# Fitting a minibinder to Lachancea LALA0S10e01420g1_1

This site on LALA0S10e01420g1_1, a Lachancea protein, mixes hydrophobic side chains with lysines, arginines and polar loop atoms. A binder must cover the nonpolar surface without stripping water from polar groups that then find no partner.

Target sequence, possibly one domain of the protein: MESNPCFISLIDHNDRPLLIHVAKSENQDIDSVFKFNTFSNISLDYFGSDLYEWMNTSQKGRDIKDLFQLEGVSVYGKLIKQTSLKIVVGFWSKTDHSDETLENVFNDISRLYIRCKFNPFSNSDEDLIEQLQKKFDERF

Starting minibinder, 68 residues: MEVSPDFFSEEVQEKFSGLFEFIEKDPESYSEELVAEIEKFKKLFDEYKKTGSISKKELEEFLSFFLD

Co-folded model of the target and the binder:
Amino acid sequence: MESNPCFISLIDHNDRPLLIHVAKSENQDIDSVFKFNTFSNISLDYFGSDLYEWMNTSQKGRDIKDLFQLEGVSVYGKLIKQTSLKIVVGFWSKTDHSDETLENVFNDISRLYIRCKFNPFSNSDEDLIEQLQKKFDERF
Amino acid sequence: MEVSPDFFSEEVQEKFSGLFEFIEKDPESYSEELVAEIEKFKKLFDEYKKTGSISKKELEEFLSFFLD
Repeated sequence: MESNPCFISLIDHNDRPLLIHVAKSENQDIDSVFKFNTFSNISLDYFGSDLYEWMNTSQKGRDIKDLFQLEGVSVYGKLIKQTSLKIVVGFWSKTDHSDETLENVFNDISRLYIRCKFNPFSNSDEDLIEQLQKKFDERF
Repeated sequence: MEVSPDFFSEEVQEKFSGLFEFIEKDPESYSEELVAEIEKFKKLFDEYKKTGSISKKELEEFLSFFLD
């Protein structure tokens, strides 16, 4: 059984959300959208609490951390060290999501981010968020 | 998306240089597959800069990263 995240959040170096993507099955329910925005904000405390370990982690395959579990959602995070970009991913805890699934989701997010950020066909940096939303809607 | 004869404009070349620097500064943040793809792309781009030419096949491989 393949699991799809219920939400994805990209947060910039100033701790401002670039994008909060909510899965289509959830995005018609305003309470769910508000909840996932809240979880994105809560995740910031977890990045800050162990920042030294995030910045000094160099072991391959150990860059995704379990941040917290709340209201039936398991939330995971990854810090892109050089730009301080934070990637936050939530899964419904009852879904079966292996370590391989988590790695694939974070790798797909990173790849889509790079493709959009450095897209030679895009007009401006303002197009980045629009491109990301479109790609996330297509993939997730 | 169509590729024009002047696809490698100065603006496009700067964007690619930014991509190469972005990955090279912290390759451990990305999958080995992504890093390898970008390194292959950089080699094609460096060869283009030296020779002034790139085959249609090489250009299509180059662009596959950005196109679905």

All structures here, and every gain, loss or lack of change, were computational estimates rather than measurements. Each candidate carried script-chosen binder mutations, applied to the working design, meaning the best so far.

## p.Ile23Val/p.Ser31Thr/p.Glu32Lys/p.Phe66Leu

This combination was predicted to be deleterious. In the binder's third helix, Phe66 had rested against target Arg115, Phe118, Asn119 and Pro120; leucine offered only a backbone hydrogen bond to Arg115. Binder Glu37 also lost its salt bridge to target Arg111. These losses probably outweighed the new contact between binder Thr31 and target Asn107.

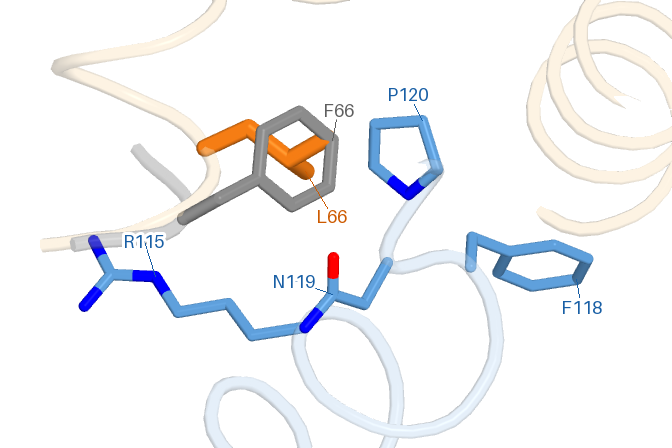
The p.Phe66Leu site, with the old side chain gray, the new one orange, and target Arg115, Phe118, Asn119 and Pro120 blue. Each close-up shows one of several predicted models, with close polar atoms joined by dashes; some don't hold up in repeat predictions, and the text doesn't count them.

## p.Lys15Thr/p.Tyr30Val/p.Leu63Tyr/p.Asp68Gln

The candidate was predicted to bind far more weakly and could not be placed reliably. Binder Lys15 had hydrogen-bonded to target Asn119 and Ser122, while binder Tyr30 had covered target Ser110 and Ile114. Shorter side chains may have fallen short of both patches.

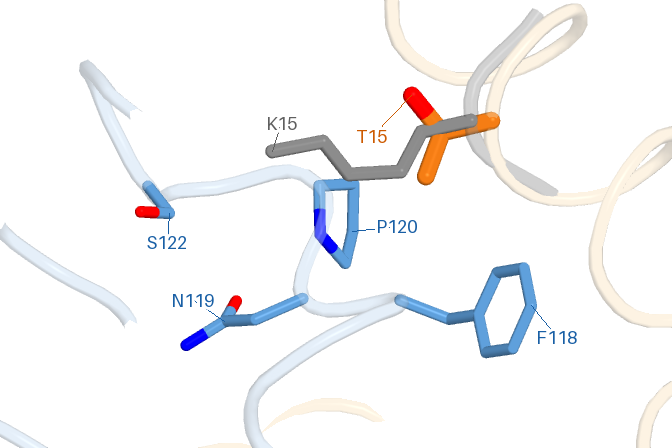
Binder p.Lys15Thr beside target Phe118, Asn119, Pro120 and Ser122.

## p.Leu67Phe

Phenylalanine here was predicted to be deleterious. Like leucine, it met target Phe121 from the third helix, and binder Phe66 even gained contacts, so the contacts did not explain the decline.

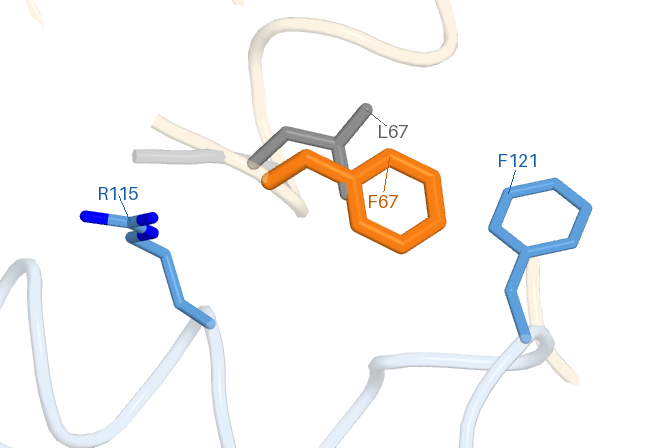
Binder p.Leu67Phe with target Arg115 and Phe121.

## p.Lys15Glu/p.Asp26Gln/p.Leu34Val/p.Leu67His

Much weaker binding was predicted for this set, with no dependable binding geometry. Glutamate could not donate the hydrogen bond that binder Lys15 had made to the backbone of target Asn119, one possible cause among the four changes.

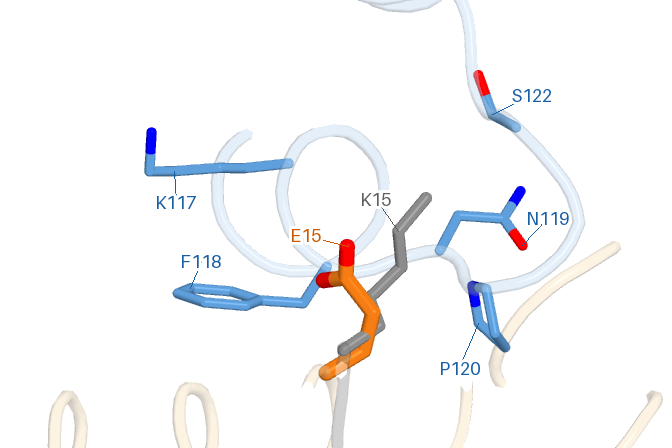
Binder p.Lys15Glu near target Lys117, Asn119 and Ser122.

## p.Phe65Trp

With tryptophan at this third-helix position, the candidate was predicted to bind more weakly. The residue kept its contacts with target Arg111 and Arg115 but lost Ile114, suggesting that the larger ring fitted this hydrophobic spot less well.

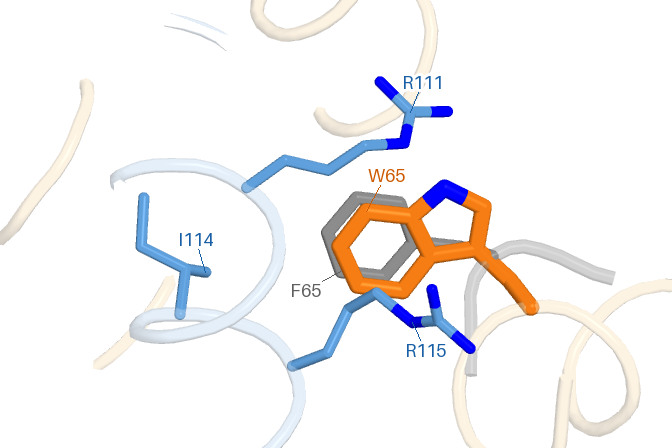
Binder p.Phe65Trp with target Arg111, Ile114 and Arg115.

## p.Leu19Ile/p.Glu28Leu/p.Glu37Arg/p.Phe65Leu

Together these mutations were predicted to be strongly deleterious, and the binder's placement became uncertain. Arginine replaced the second-helix glutamate that had paired with target Arg111, plausibly turning attraction into repulsion. The binder's Phe65 ring, which had leaned on that same arginine, was also gone.

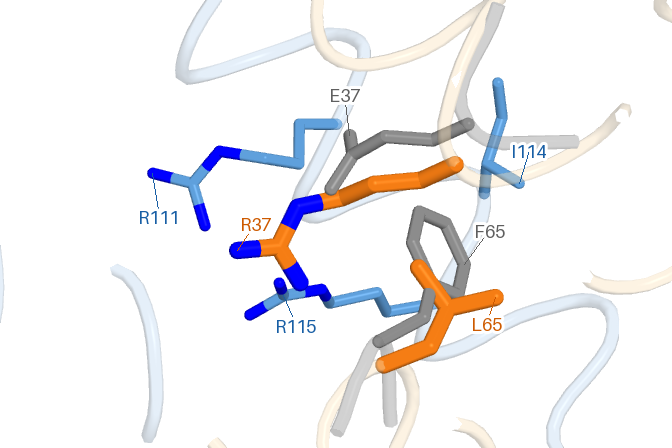
Binder p.Phe65Leu/p.Glu37Arg with target Arg111, Ile114 and Arg115.

## p.Phe22Val

This mutation was predicted to be strongly beneficial and entered the working design. In the first helix, Phe22 had contacted target Thr83, Ile114, Lys117 and Phe118; valine retained Thr83 and Phe118. Binder Ile23 left target Ile114, while binder Ser31 settled against target Asn107. The compact hydrophobic side chain may have let the binder seat more comfortably, a reminder that touching more residues need not mean fitting better.

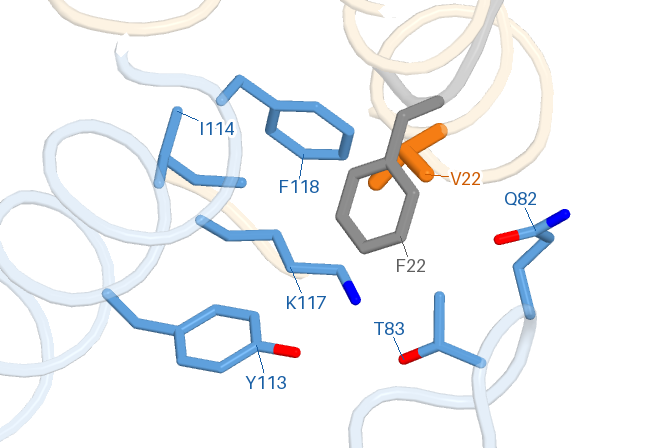
Binder p.Phe22Val among target Thr83, Ile114, Lys117 and Phe118.

## p.Glu21Ser/p.Tyr30Phe/p.Leu34Ile/p.Phe66Ile

Relative to the new working design, this candidate was predicted to bind far more weakly. Binder positions 30 and 34 kept their partners, but Ile66 reached only target Asn119. The salt bridge to target Arg111 disappeared, and binder Phe65 lost target Arg111 and Ile114. Removing the ring at 66 was again a plausible, though unisolated, cause.

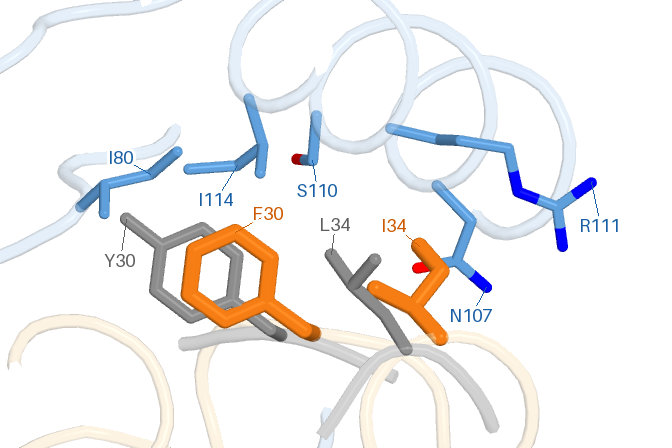
Binder p.Tyr30Phe/p.Leu34Ile with target Ile80, Ser110, Arg111 and Ile114.

## p.Ser29Thr

Threonine in this binder loop was predicted to be deleterious. Both the backbone hydrogen bond to target Lys78 and the contact with target Ile80 persisted, leaving the cost of the extra methyl group unexplained.

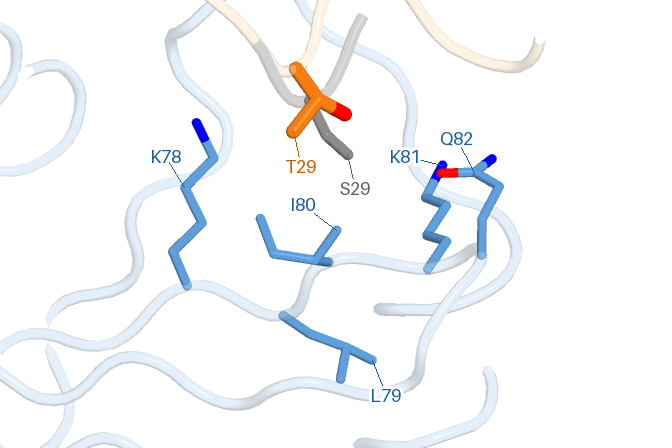
Binder p.Ser29Thr alongside target Lys78 through Gln82.

## p.Leu19Gly/p.Val22Thr/p.Ser31Leu/p.Leu67Trp

These changes were predicted to be highly deleterious, and no trustworthy complex emerged. Binder Leu19 and Val22 had both lain against target Phe118. Glycine removed one side chain and may have loosened the helix, while threonine made the other more polar.

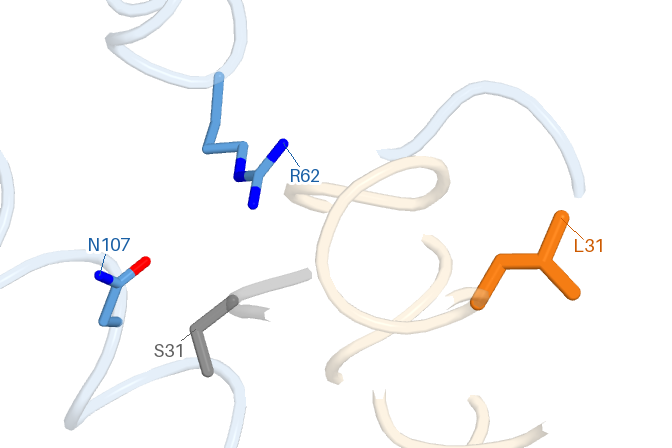
Binder p.Ser31Leu, overlaid on the earlier design's pose, with target Arg62 and Asn107.

## p.Leu19Val/p.Glu28Tyr/p.Tyr30Asp/p.Leu67Ile

The candidate was predicted to bind much more weakly, with its orientation unresolved. Aspartate introduced a charge where binder Tyr30 had covered target Ser110 and Ile114. Burying charge beside a hydrocarbon is costly, although the other mutations could also have contributed.

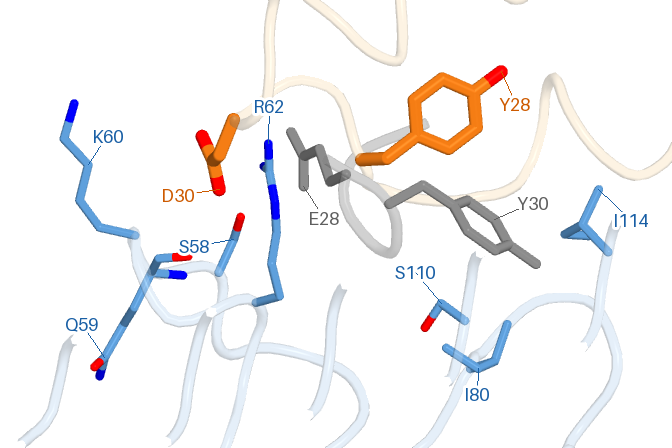
Binder p.Tyr30Asp/p.Glu28Tyr, overlaid on the earlier design's pose, with target Ser58, Ile80, Ser110 and Ile114.

## p.Phe16Leu

On its own, this first-helix mutation was predicted to be neutral and was not kept. Leucine only grazed target Pro120, where phenylalanine had rested, and binder Phe7 lost that proline. New contacts from binder Lys15 to target Pro120 and binder Phe62 to target Phe121 may have compensated.

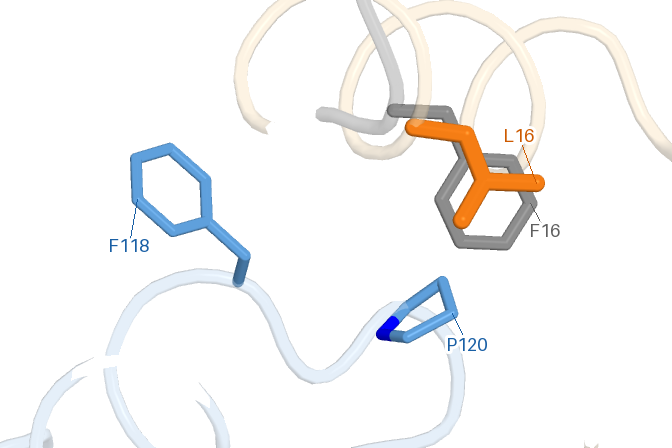
Binder p.Phe16Leu with target Phe118 and Pro120.

## p.Val22Met/p.Glu28Tyr/p.Tyr30Ile/p.Glu37Gln

A strongly deleterious effect was predicted, without a reliable model of the complex. Methionine lengthened the side chain facing target Thr83 and Phe118, isoleucine replaced the ring over target Ile114, and glutamine removed the charge paired with target Arg111. Any of these could have mattered.

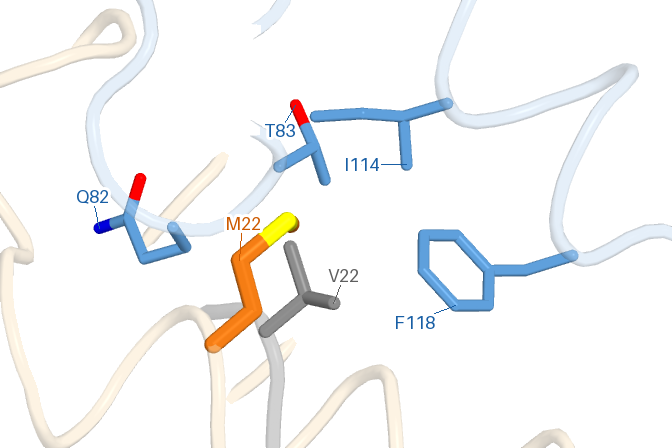
Binder p.Val22Met with target Gln82, Thr83, Ile114 and Phe118.

## p.Val3Leu/p.Val12Gln/p.Phe16Leu/p.Leu63Lys

This candidate was predicted to bind more tightly and became the working design. In the first helix, Gln12 kept valine's contact with target Pro120 and added a hydrogen bond to its backbone; binder Leu16 also met that proline. Binder Lys63 lay against target Phe121, which leucine had only brushed, and binder Phe8, Phe62 and Phe66 joined it as Phe7 withdrew. Binder Leu3 made no lasting contact. The hydrogen bond and fuller ring coverage may both have helped, but neither was isolated.

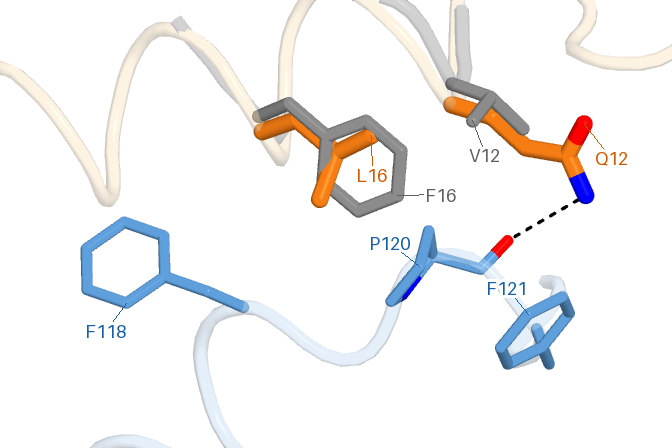
Binder p.Val12Gln/p.Phe16Leu with target Phe118, Pro120 and Phe121.

## p.Glu11Phe

The swap was predicted to be neutral and was left behind. Glutamate had had no stable target partner, and phenylalanine merely skimmed target Asn119, Pro120 and Ser122. This first-helix position seemed too peripheral to reward a ring.

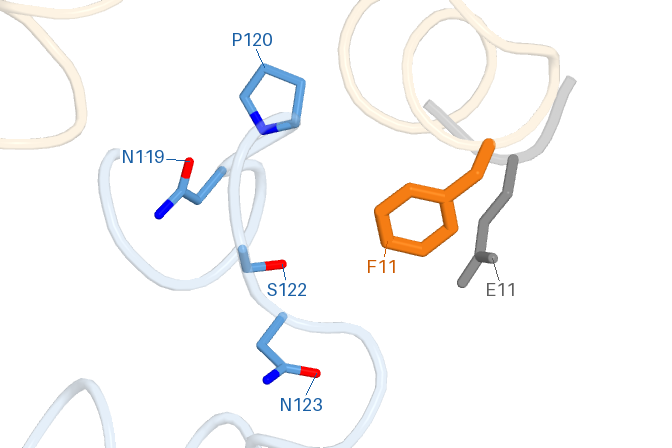
Binder p.Glu11Phe near target Asn119, Pro120, Ser122 and Asn123.

## p.Glu11Met/p.Asp26Leu/p.Phe62Trp/p.Phe65Leu

With these mutations the binder was predicted to bind far more weakly. Its loop residue Asp26 had hydrogen-bonded to the backbone of target Lys81 and Gln82, which leucine could only touch. Binder Leu65 kept the backbone hydrogen bond to target Arg115 but lost the ring's packing against Arg111 and Arg115, and binder Leu67 left target Phe121. Polar and nonpolar losses probably both contributed.

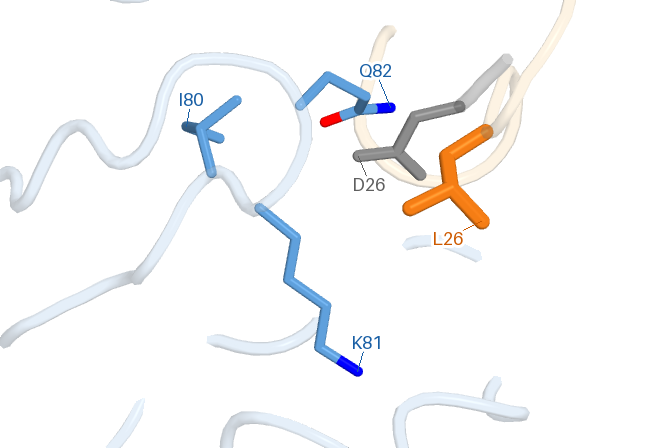
Binder p.Asp26Leu with target Ile80, Lys81 and Gln82.

## The resulting design

The best design overall carried p.Val3Leu/p.Val12Gln/p.Phe16Leu/p.Phe22Val/p.Leu63Lys. It was predicted to bind far more tightly than the starting minibinder, through a confidently modelled interface.

Final sequence: MELSPDFFSEEQQEKLSGLFEVIEKDPESYSEELVAEIEKFKKLFDEYKKTGSISKKELEEFKSFFLD

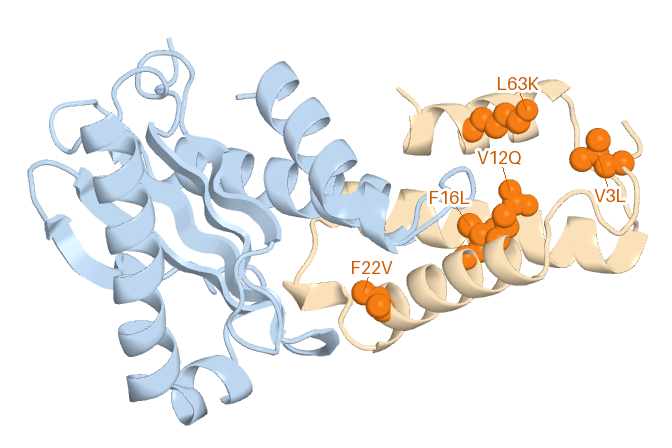
The final complex, with the target pale blue, the binder pale orange and side chains that differ from the start as orange spheres.

## What this target wants from a binder

The predictions favored hydrophobic cover of the right size. The clearest evidence was for compact valine at binder position 22, against target Thr83 and Phe118. Binder Leu19 and Tyr30 covered target Ile114, while the rings of binder Phe65 and Phe66 lay along the target from Arg111 to Phe121. Single mutations favored phenylalanine over tryptophan at binder position 65, leucine over phenylalanine at 67, and serine over threonine at 29.

Around that core, the favored design supplied polar partners: binder Gln12 and Lys15 for the backbone of target Pro120 and Asn119, binder Asp26 for that of target Lys81 and Gln82, and binder Glu37 for target Arg111.

The predictions argued against extra bulk at binder positions 22, 29, 65 and 67. They also disfavored removing the rings at 30, 65 and 66 or the charged groups at 15, 26 and 37, although those changes were seen only alongside other mutations.